# Fitting an antibody to a charged helical surface

A protein surface rich in charged side chains poses a chemical problem: a binder must replace the water around those groups with suitable partners while finding enough nonpolar surface to pack against. Here the target is an SRPBCC domain-containing protein from Janibacter anophelis, and the binder is an antibody Fv.

Target sequence: MSTIQDTIERTITVDAPLERVWGLVAEPGWWINTGTLTEHTITWDGDVAAVTDPTHGTFHIRRVEVREPEYIAWRWAAGGTEEGKQVLDTLCEFFVRPTAKGVEVRVVESGWAGFEDTPFVRDNHAANVEGWETEMAALERALVA

Starting heavy-chain and light-chain variable domains: VH: EVQLVESGGGLVQPGGSLRLSCAASGFSYVPLFIHWVRQAPGKGLEWVGWIDPDTGATDYADSVKGRFTISADTSKNTAYLQMNSLRAEDTAVYYCARGKRILLYWGQGTLVTVSS VL: DIQMTQSPSSLSASVGDRVTITCRASQDISSRLAWYQQKPGKAPKLLIYSVDYLWSGVPSRFSGSGSGTDFTLTISSLQPEDFATYYCQQNFDYPLTFGQGTKVEIK

Folding the sequences together gives this model.
Amino acid sequence: MSTIQDTIERTITVDAPLERVWGLVAEPGWWINTGTLTEHTITWDGDVAAVTDPTHGTFHIRRVEVREPEYIAWRWAAGGTEEGKQVLDTLCEFFVRPTAKGVEVRVVESGWAGFEDTPFVRDNHAANVEGWETEMAALERALVA
Amino acid sequence: EVQLVESGGGLVQPGGSLRLSCAASGFSYVPLFIHWVRQAPGKGLEWVGWIDPDTGATDYADSVKGRFTISADTSKNTAYLQMNSLRAEDTAVYYCARGKRILLYWGQGTLVTVSS
Amino acid sequence: DIQMTQSPSSLSASVGDRVTITCRASQDISSRLAWYQQKPGKAPKLLIYSVDYLWSGVPSRFSGSGSGTDFTLTISSLQPEDFATYYCQQNFDYPLTFGQGTKVEIK
Repeated sequence: MSTIQDTIERTITVDAPLERVWGLVAEPGWWINTGTLTEHTITWDGDVAAVTDPTHGTFHIRRVEVREPEYIAWRWAAGGTEEGKQVLDTLCEFFVRPTAKGVEVRVVESGWAGFEDTPFVRDNHAANVEGWETEMAALERALVA
Repeated sequence: EVQLVESGGGLVQPGGSLRLSCAASGFSYVPLFIHWVRQAPGKGLEWVGWIDPDTGATDYADSVKGRFTISADTSKNTAYLQMNSLRAEDTAVYYCARGKRILLYWGQGTLVTVSS
Repeated sequence: DIQMTQSPSSLSASVGDRVTITCRASQDISSRLAWYQQKPGKAPKLLIYSVDYLWSGVPSRFSGSGSGTDFTLTISSLQPEDFATYYCQQNFDYPLTFGQGTKVEIK
């Protein structure tokens, strides 16, 4: 059994209107970038969004659930896809709520404990922990700019 | 199993040069940096620099900038630390480590002694 | 450069004790803090990254907490194999910097 923690979690509070925060948080694959939010080409096939980023290529992510304006969940390949490598299918949940200090956004990426405990999985887990810290900061910057 | 093995340490006189190697094995392709971190005898840890093996980009601590050069040979999964103009205060165990900003894996270290 | 200050520099404790080590950053580093364990004559090993994520194989008696400038490593029930020096490290900005270390000795 894997010893990898199942969840990655990060929370920020953004000084921006709820409608504006939700608009960005609900965009498919907004977190796929190099540290600054990038406009993507998005095409839909049912619940699957094909999100094309100029640097990282195309990701097929599945929208699992939406409760506007407070919750959206996606499934995606957290380490990308490559022939011969395990696909790290994880659940990314975004929770959005207004508070006295601004709009709180919390991401929870889960499913990590279900993977075989290999260097590939461990390295990607650590990379995604760093990645969510970076992307949540980028989201805040985009919303307050 | 993930392994990092440093080599090339030894005794060198002040002003001399020495090249360290860091051989990596057991890694997946995940794009991570190779870092060098040193520890003077009885002292704490000091970050020296890193290289991104995929792009060749590097960064260095001010204490070694201009004297040390990090390079990589991706065909051999090996990073190098070229140390020039060595000083007594460069005496330390030198570790290589793999990670982005978090140092996930460490080698066993190799001792560099700078003494006349 | 971001300075990392650990407290205490050393401590002695008995097997089974709860041990707490603190780390303070000279500026807000958000949650970009890692903890390493180093036993005599050995390389450091990662224990905890991003404040409270346990690295693979690290026993659950280790935990981390904090944010911003003040961080804590806790060993809930000290074991004989926990005799080591512990380092915090910020990874918010380069140069990466470490605390001076905390030596934990078993009584």

Numbering is sequential along each chain rather than following an antibody convention. All structures and binding effects are computed, and none has been tested experimentally.

The site centers on a helical stretch of the target that includes F120, R122, D123, H125, A126, V129, E130 and E133. Each mutant is compared with the parent sequence, the best design up to that point.

## Mutant 1

With heavy-chain R101Y and I102W and light-chain Y49V, predicted binding is far weaker than for the parent sequence. In the parent, heavy-chain R101 grazes target E130 and I102 packs against it. Light-chain Y49, a framework residue, hydrogen-bonds to target H125 and covers A126 and V129. Valine lacks that reach and hydroxyl, a plausible cost, although the mutant has no reliable pose to inspect.

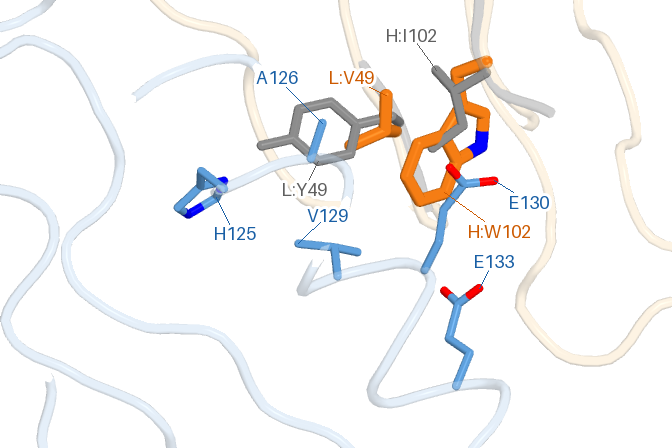
Light-chain Y49V and heavy-chain I102W are overlaid on the parent pose near target H125, V129 and E130, with old side chains gray, new ones orange and target residues blue. In every panel, a dashed line is a polar contact in that particular model; the text follows the consensus of the predictions, so the two can differ.

## Mutant 2

Heavy-chain S28G and Y29T with light-chain Y49R give a binder predicted to bind much more weakly. The CDR-H1 mutations trim side chains resting on target F120 and K85. Arginine at light-chain 49 puts charge where a ring covered nonpolar target A126 and V129, probably a poor match. The new contacts are uncertain.

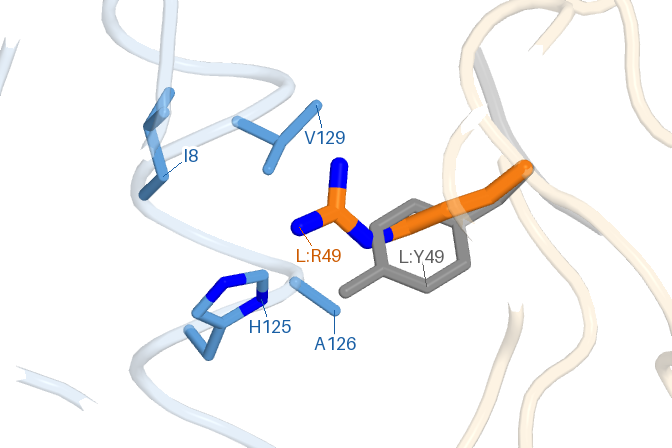
Light-chain Y49R is overlaid on the parent pose near target H125, A126 and V129.

## Mutant 3

Under heavy-chain K100D and light-chain S50Q and Y53N, the interface is expected to weaken sharply. Aspartate may repel target E130, which the lysine brushed, and glutamine may be too long to reproduce serine's hydrogen bond to target E133. Light-chain Y53 lay against target Q5, I8 and V129. No dependable pose separates these effects.

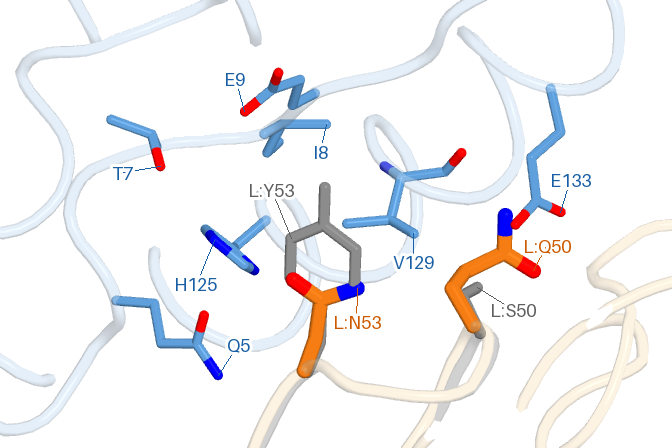
Light-chain Y53N and S50Q are overlaid on the parent pose near target Q5, I8 and E133.

## Mutant 4

The mutant combining heavy-chain R101Y with light-chain R32N and W55Q is predicted to bind far less avidly. Light-chain R32, in CDR-L1, formed a salt bridge with target E133, while W55 lay against target R122. Neutral amides supply neither the charge nor the broad ring, which may explain the failure to dock convincingly.

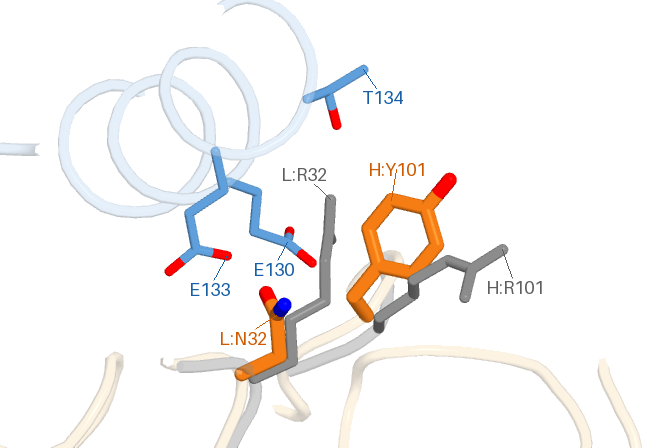
Light-chain R32N and heavy-chain R101Y are overlaid on the parent pose near target E130 and E133.

## Mutant 5

For heavy-chain S28G and R101S with light-chain R32G, computed binding strength is lower than the parent's. Arginines near target E130 and E133 disappear, along with the serine touching F120. Lost charge complementarity is a reasonable inference, but the pose is unresolved.

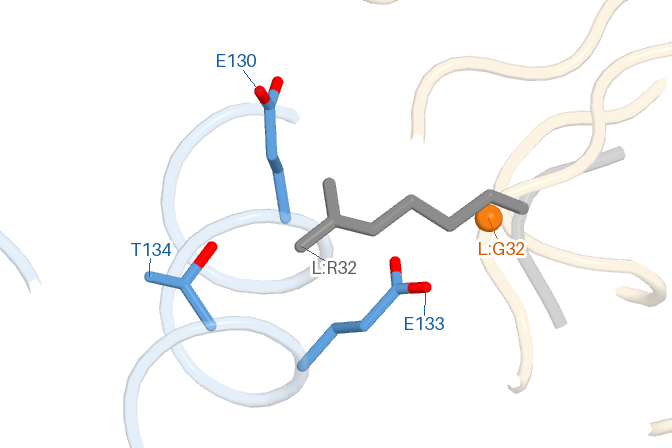
Light-chain R32G is shown with target E130, E133 and T134.

## Mutant 6

Heavy-chain I102L and L104S with light-chain S31F yield much weaker modeled binding. The parent's CDR-H3 residues I102 and L104 pack on target E130, D123 and A126, and light-chain S31 hydrogen-bonds to target E133. Serine offers less packing surface and phenylalanine cannot make that bond, though no trustworthy pose shows which matters.

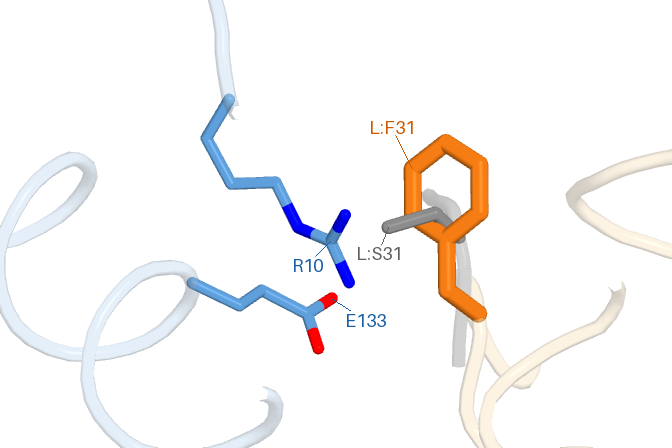
Light-chain S31F is shown with target R10 and E133.

## Mutant 7

With heavy-chain R98Y and light-chain S50K and S56N, the predicted interface becomes far weaker and its geometry uncertain. Heavy-chain R98 had no stable target contact, whereas the serines hydrogen-bonded to target E133, T3 and R122. Lysine complements E133 in charge, but light-chain position 50 may lack room for it.

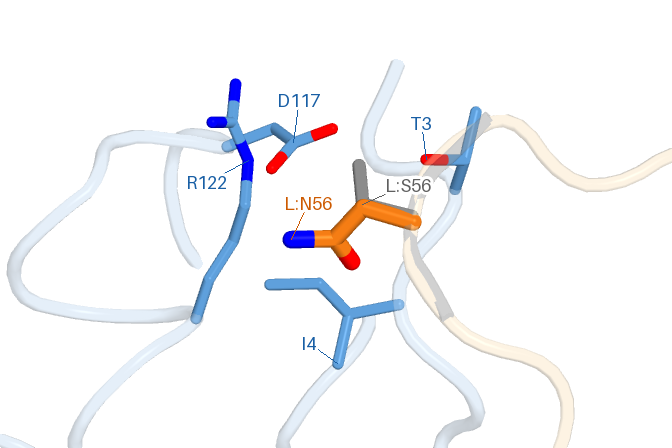
Light-chain S56N is overlaid on the parent pose near target T3 and R122.

## Mutant 8

The mutant with heavy-chain V30P and L32F and light-chain R32Y is expected to bind much less avidly. Both heavy-chain residues packed against target D123, and proline may constrain their loop. Tyrosine cannot sustain the arginine's salt bridge to target E133. Without a settled pose, either explanation is tentative.

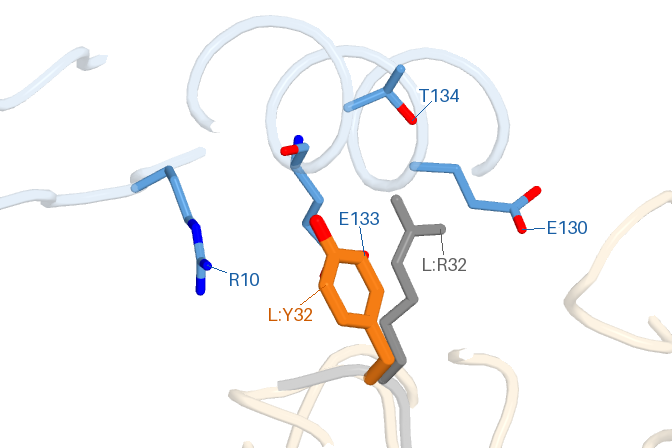
Light-chain R32Y is overlaid on the parent pose near target E130, E133 and T134.

## Mutant 9

Predicted binding for heavy-chain Y29W and L104N with light-chain Y49I is far below the parent's, with no clear pose. Tryptophan enlarges the ring beside target K85, and asparagine puts a polar group where leucine met target A126. Isoleucine keeps light-chain position 49 nonpolar but cannot hydrogen-bond to target H125.

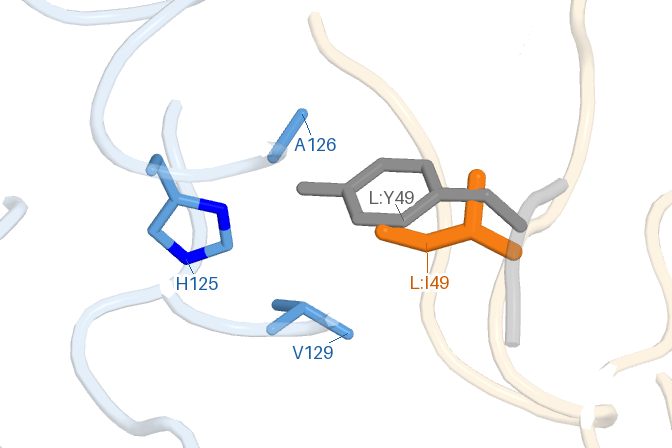
Light-chain Y49I is overlaid on the parent pose near target H125, A126 and V129.

## Mutant 10

Heavy-chain Y29D, K100R and R101K give a binder predicted to bind more strongly than the parent. D29 still packs against target K85, now with a complementary charge. R100 only skims target A127 and E130, while K101 gains a backbone hydrogen bond to E130. These changes may outweigh losses such as the contact between heavy-chain L104 and target D123. No mutation is isolated, and all three enter the parent sequence.

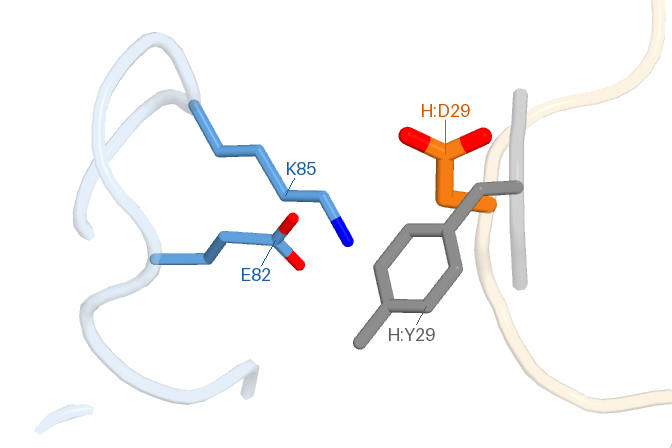
Heavy-chain Y29D is shown with target E82 and K85.

## Mutant 11

Under heavy-chain L32F and F33Y and light-chain Y53N, the interface is predicted to strengthen. The larger heavy-chain F32 extends its packing from target D123 to A127, while Y33, like its predecessor, makes no lasting target contact. Light-chain N53 retains only target Q5 from the tyrosine's broad footprint. Light-chain R32 gains a salt bridge to target E130, although heavy-chain D29 now sits near like-charged target E82.

All three mutations join the parent sequence. L32F and Y53N appeared in mutants 8 and 3, so their accompanying mutations or sequence background evidently matter.

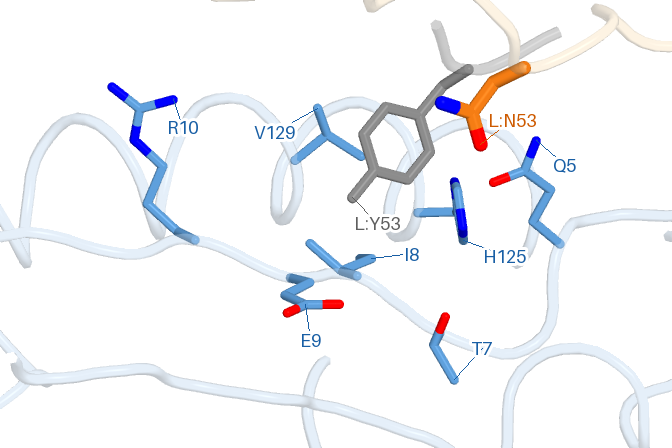
Light-chain Y53N is shown with target Q5, I8, H125 and V129.

## Mutant 12

The mutant carrying heavy-chain V30P and Y105I and light-chain S31P should, by prediction, bind far less avidly. The pose shifts: heavy-chain position 30 moves from target D123 to K85, and I105 meets target P119 instead of hydrogen-bonding to D123. Light-chain P31 gains packing against target E130 and E133. Heavy-chain S28 also loses its bond to D123, suggesting that this aspartate helps anchor the antibody.

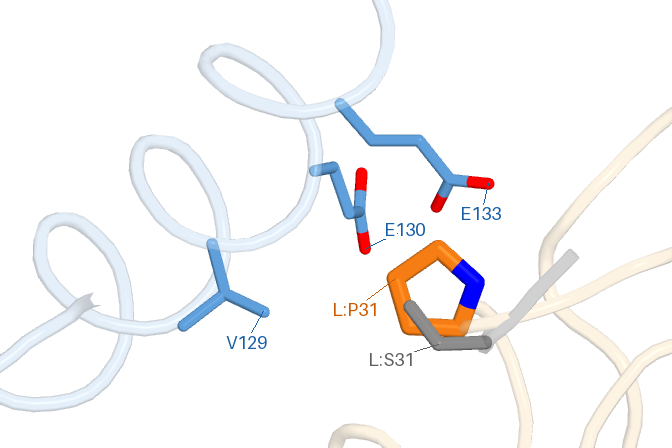
Light-chain S31P is shown near target V129, E130 and E133, with the parent overlaid on the new pose.

## Mutant 13

With heavy-chain K101Y and light-chain N53D and W55M, computed binding falls below the parent's. Heavy-chain Y101 keeps the backbone bond to target E130, and light-chain D53 and M55 still touch target Q5 and R122. Heavy-chain R98 gains a salt bridge to target D123, but light-chain R32 loses its bridge to E130. With such mixed changes, the contacts do not clearly explain the decline.

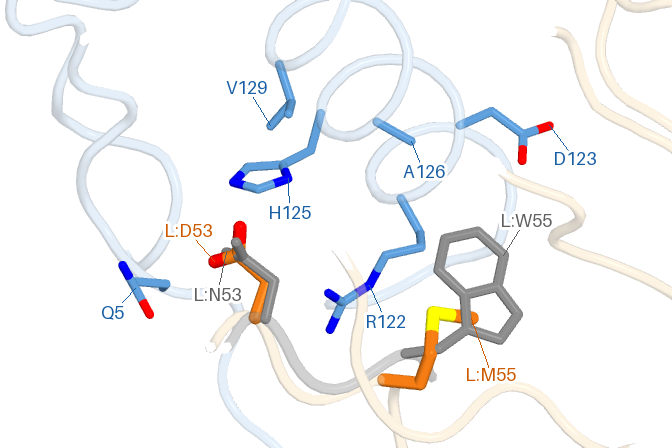
Light-chain W55M and N53D are shown with target Q5 and R122.

## Mutant 14

Heavy-chain D29G and Y105K with light-chain D52Y give much weaker predicted binding and no credible pose. Glycine cannot form the aspartate's salt bridge to target K85. The other mutations replace hydrogen-bond partners of target D123 and Q5. Lysine could pair with D123, but may not reproduce tyrosine's packing.

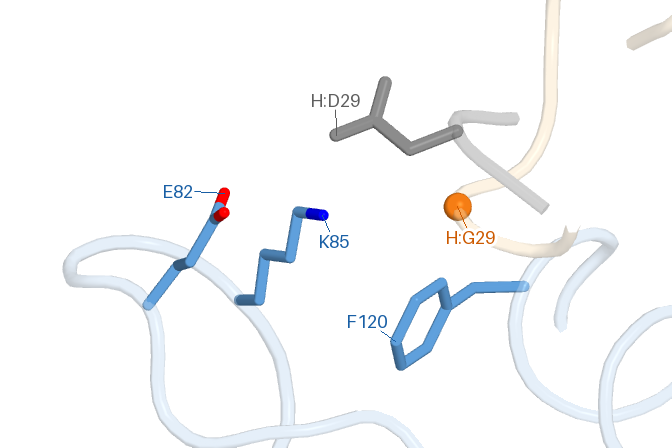
Heavy-chain D29G is overlaid on the parent pose near target E82 and K85.

## Mutant 15

Under light-chain R32K, Y49V and S56Y, the interface is expected to become far weaker. Lysine preserves the charge facing target E130 but lacks arginine's forked hydrogen-bonding group. Valine again removes the ring at target H125, and tyrosine adds bulk beside R122. The pose is indeterminate, so any could be responsible.

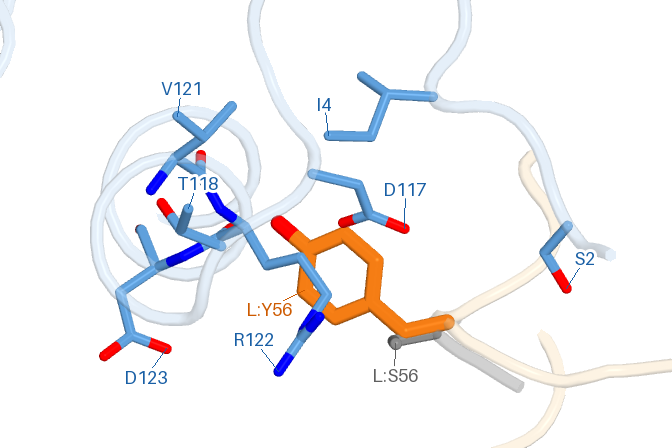
Light-chain S56Y is overlaid on the parent pose near target R122 and D123.

## Mutant 16

The mutant with heavy-chain F32L and A57D and light-chain R32F is predicted to bind much less avidly, with no reliable pose. Leucine shrinks the side chain spanning target D123 and A127, while A57 had no persistent target contact. Phenylalanine leaves target E130 without its arginine partner, a likely cost.

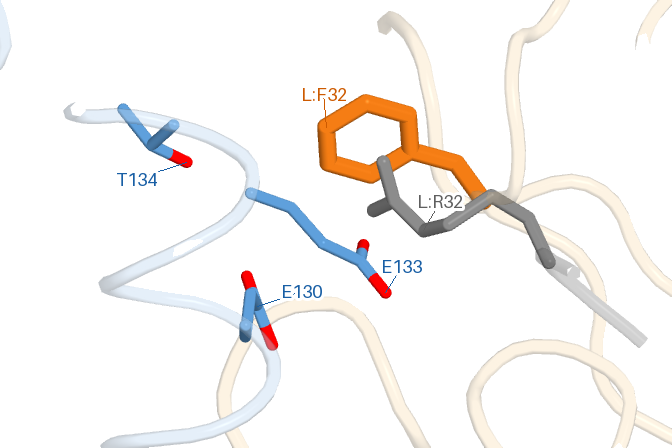
Light-chain R32F is shown with target E130, E133 and T134.

## What the target asks of a binder

Mutant 11 is the best design overall, carrying heavy-chain Y29D, L32F, F33Y, K100R and R101K and light-chain Y53N. It is predicted to bind far better than the starting antibody, with moderate confidence in its modeled interface.

Final sequences: VH: EVQLVESGGGLVQPGGSLRLSCAASGFSDVPFYIHWVRQAPGKGLEWVGWIDPDTGATDYADSVKGRFTISADTSKNTAYLQMNSLRAEDTAVYYCARGRKILLYWGQGTLVTVSS VL: DIQMTQSPSSLSASVGDRVTITCRASQDISSRLAWYQQKPGKAPKLLIYSVDNLWSGVPSRFSGSGSGTDFTLTISSLQPEDFATYYCQQNFDYPLTFGQGTKVEIK

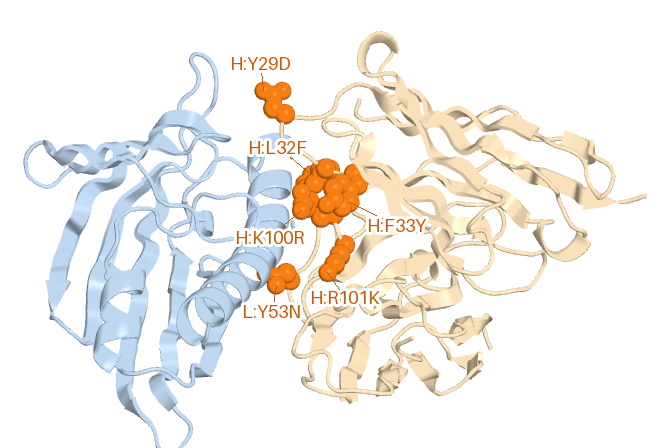
The final complex shows the target in pale blue, the binder in pale orange and side chains differing from the start as orange spheres.

The predictions favor arginine at light-chain 32, facing target E130 and E133, and tyrosine at light-chain 49, bonding to H125 while covering A126 and V129. Every mutant replacing either is computed to bind more weakly, although each also carries other mutations.

Around target D123, the favored arrangement combines hydrogen bonds from heavy-chain S28 and Y105 with packing from V30 and F32. Heavy-chain D29 complements target K85, backbone groups at heavy-chain 101 and 102 engage E130, and nonpolar L104 covers A126. Light-chain W55 and S56 rest against target R122, while a large ring at light-chain 53 appears dispensable.

The predictions argue against removing the positive charge beside the target's glutamates, enlarging light-chain S50 or S56, placing proline at heavy-chain 30, or giving up the hydrogen bonds to target H125 and D123.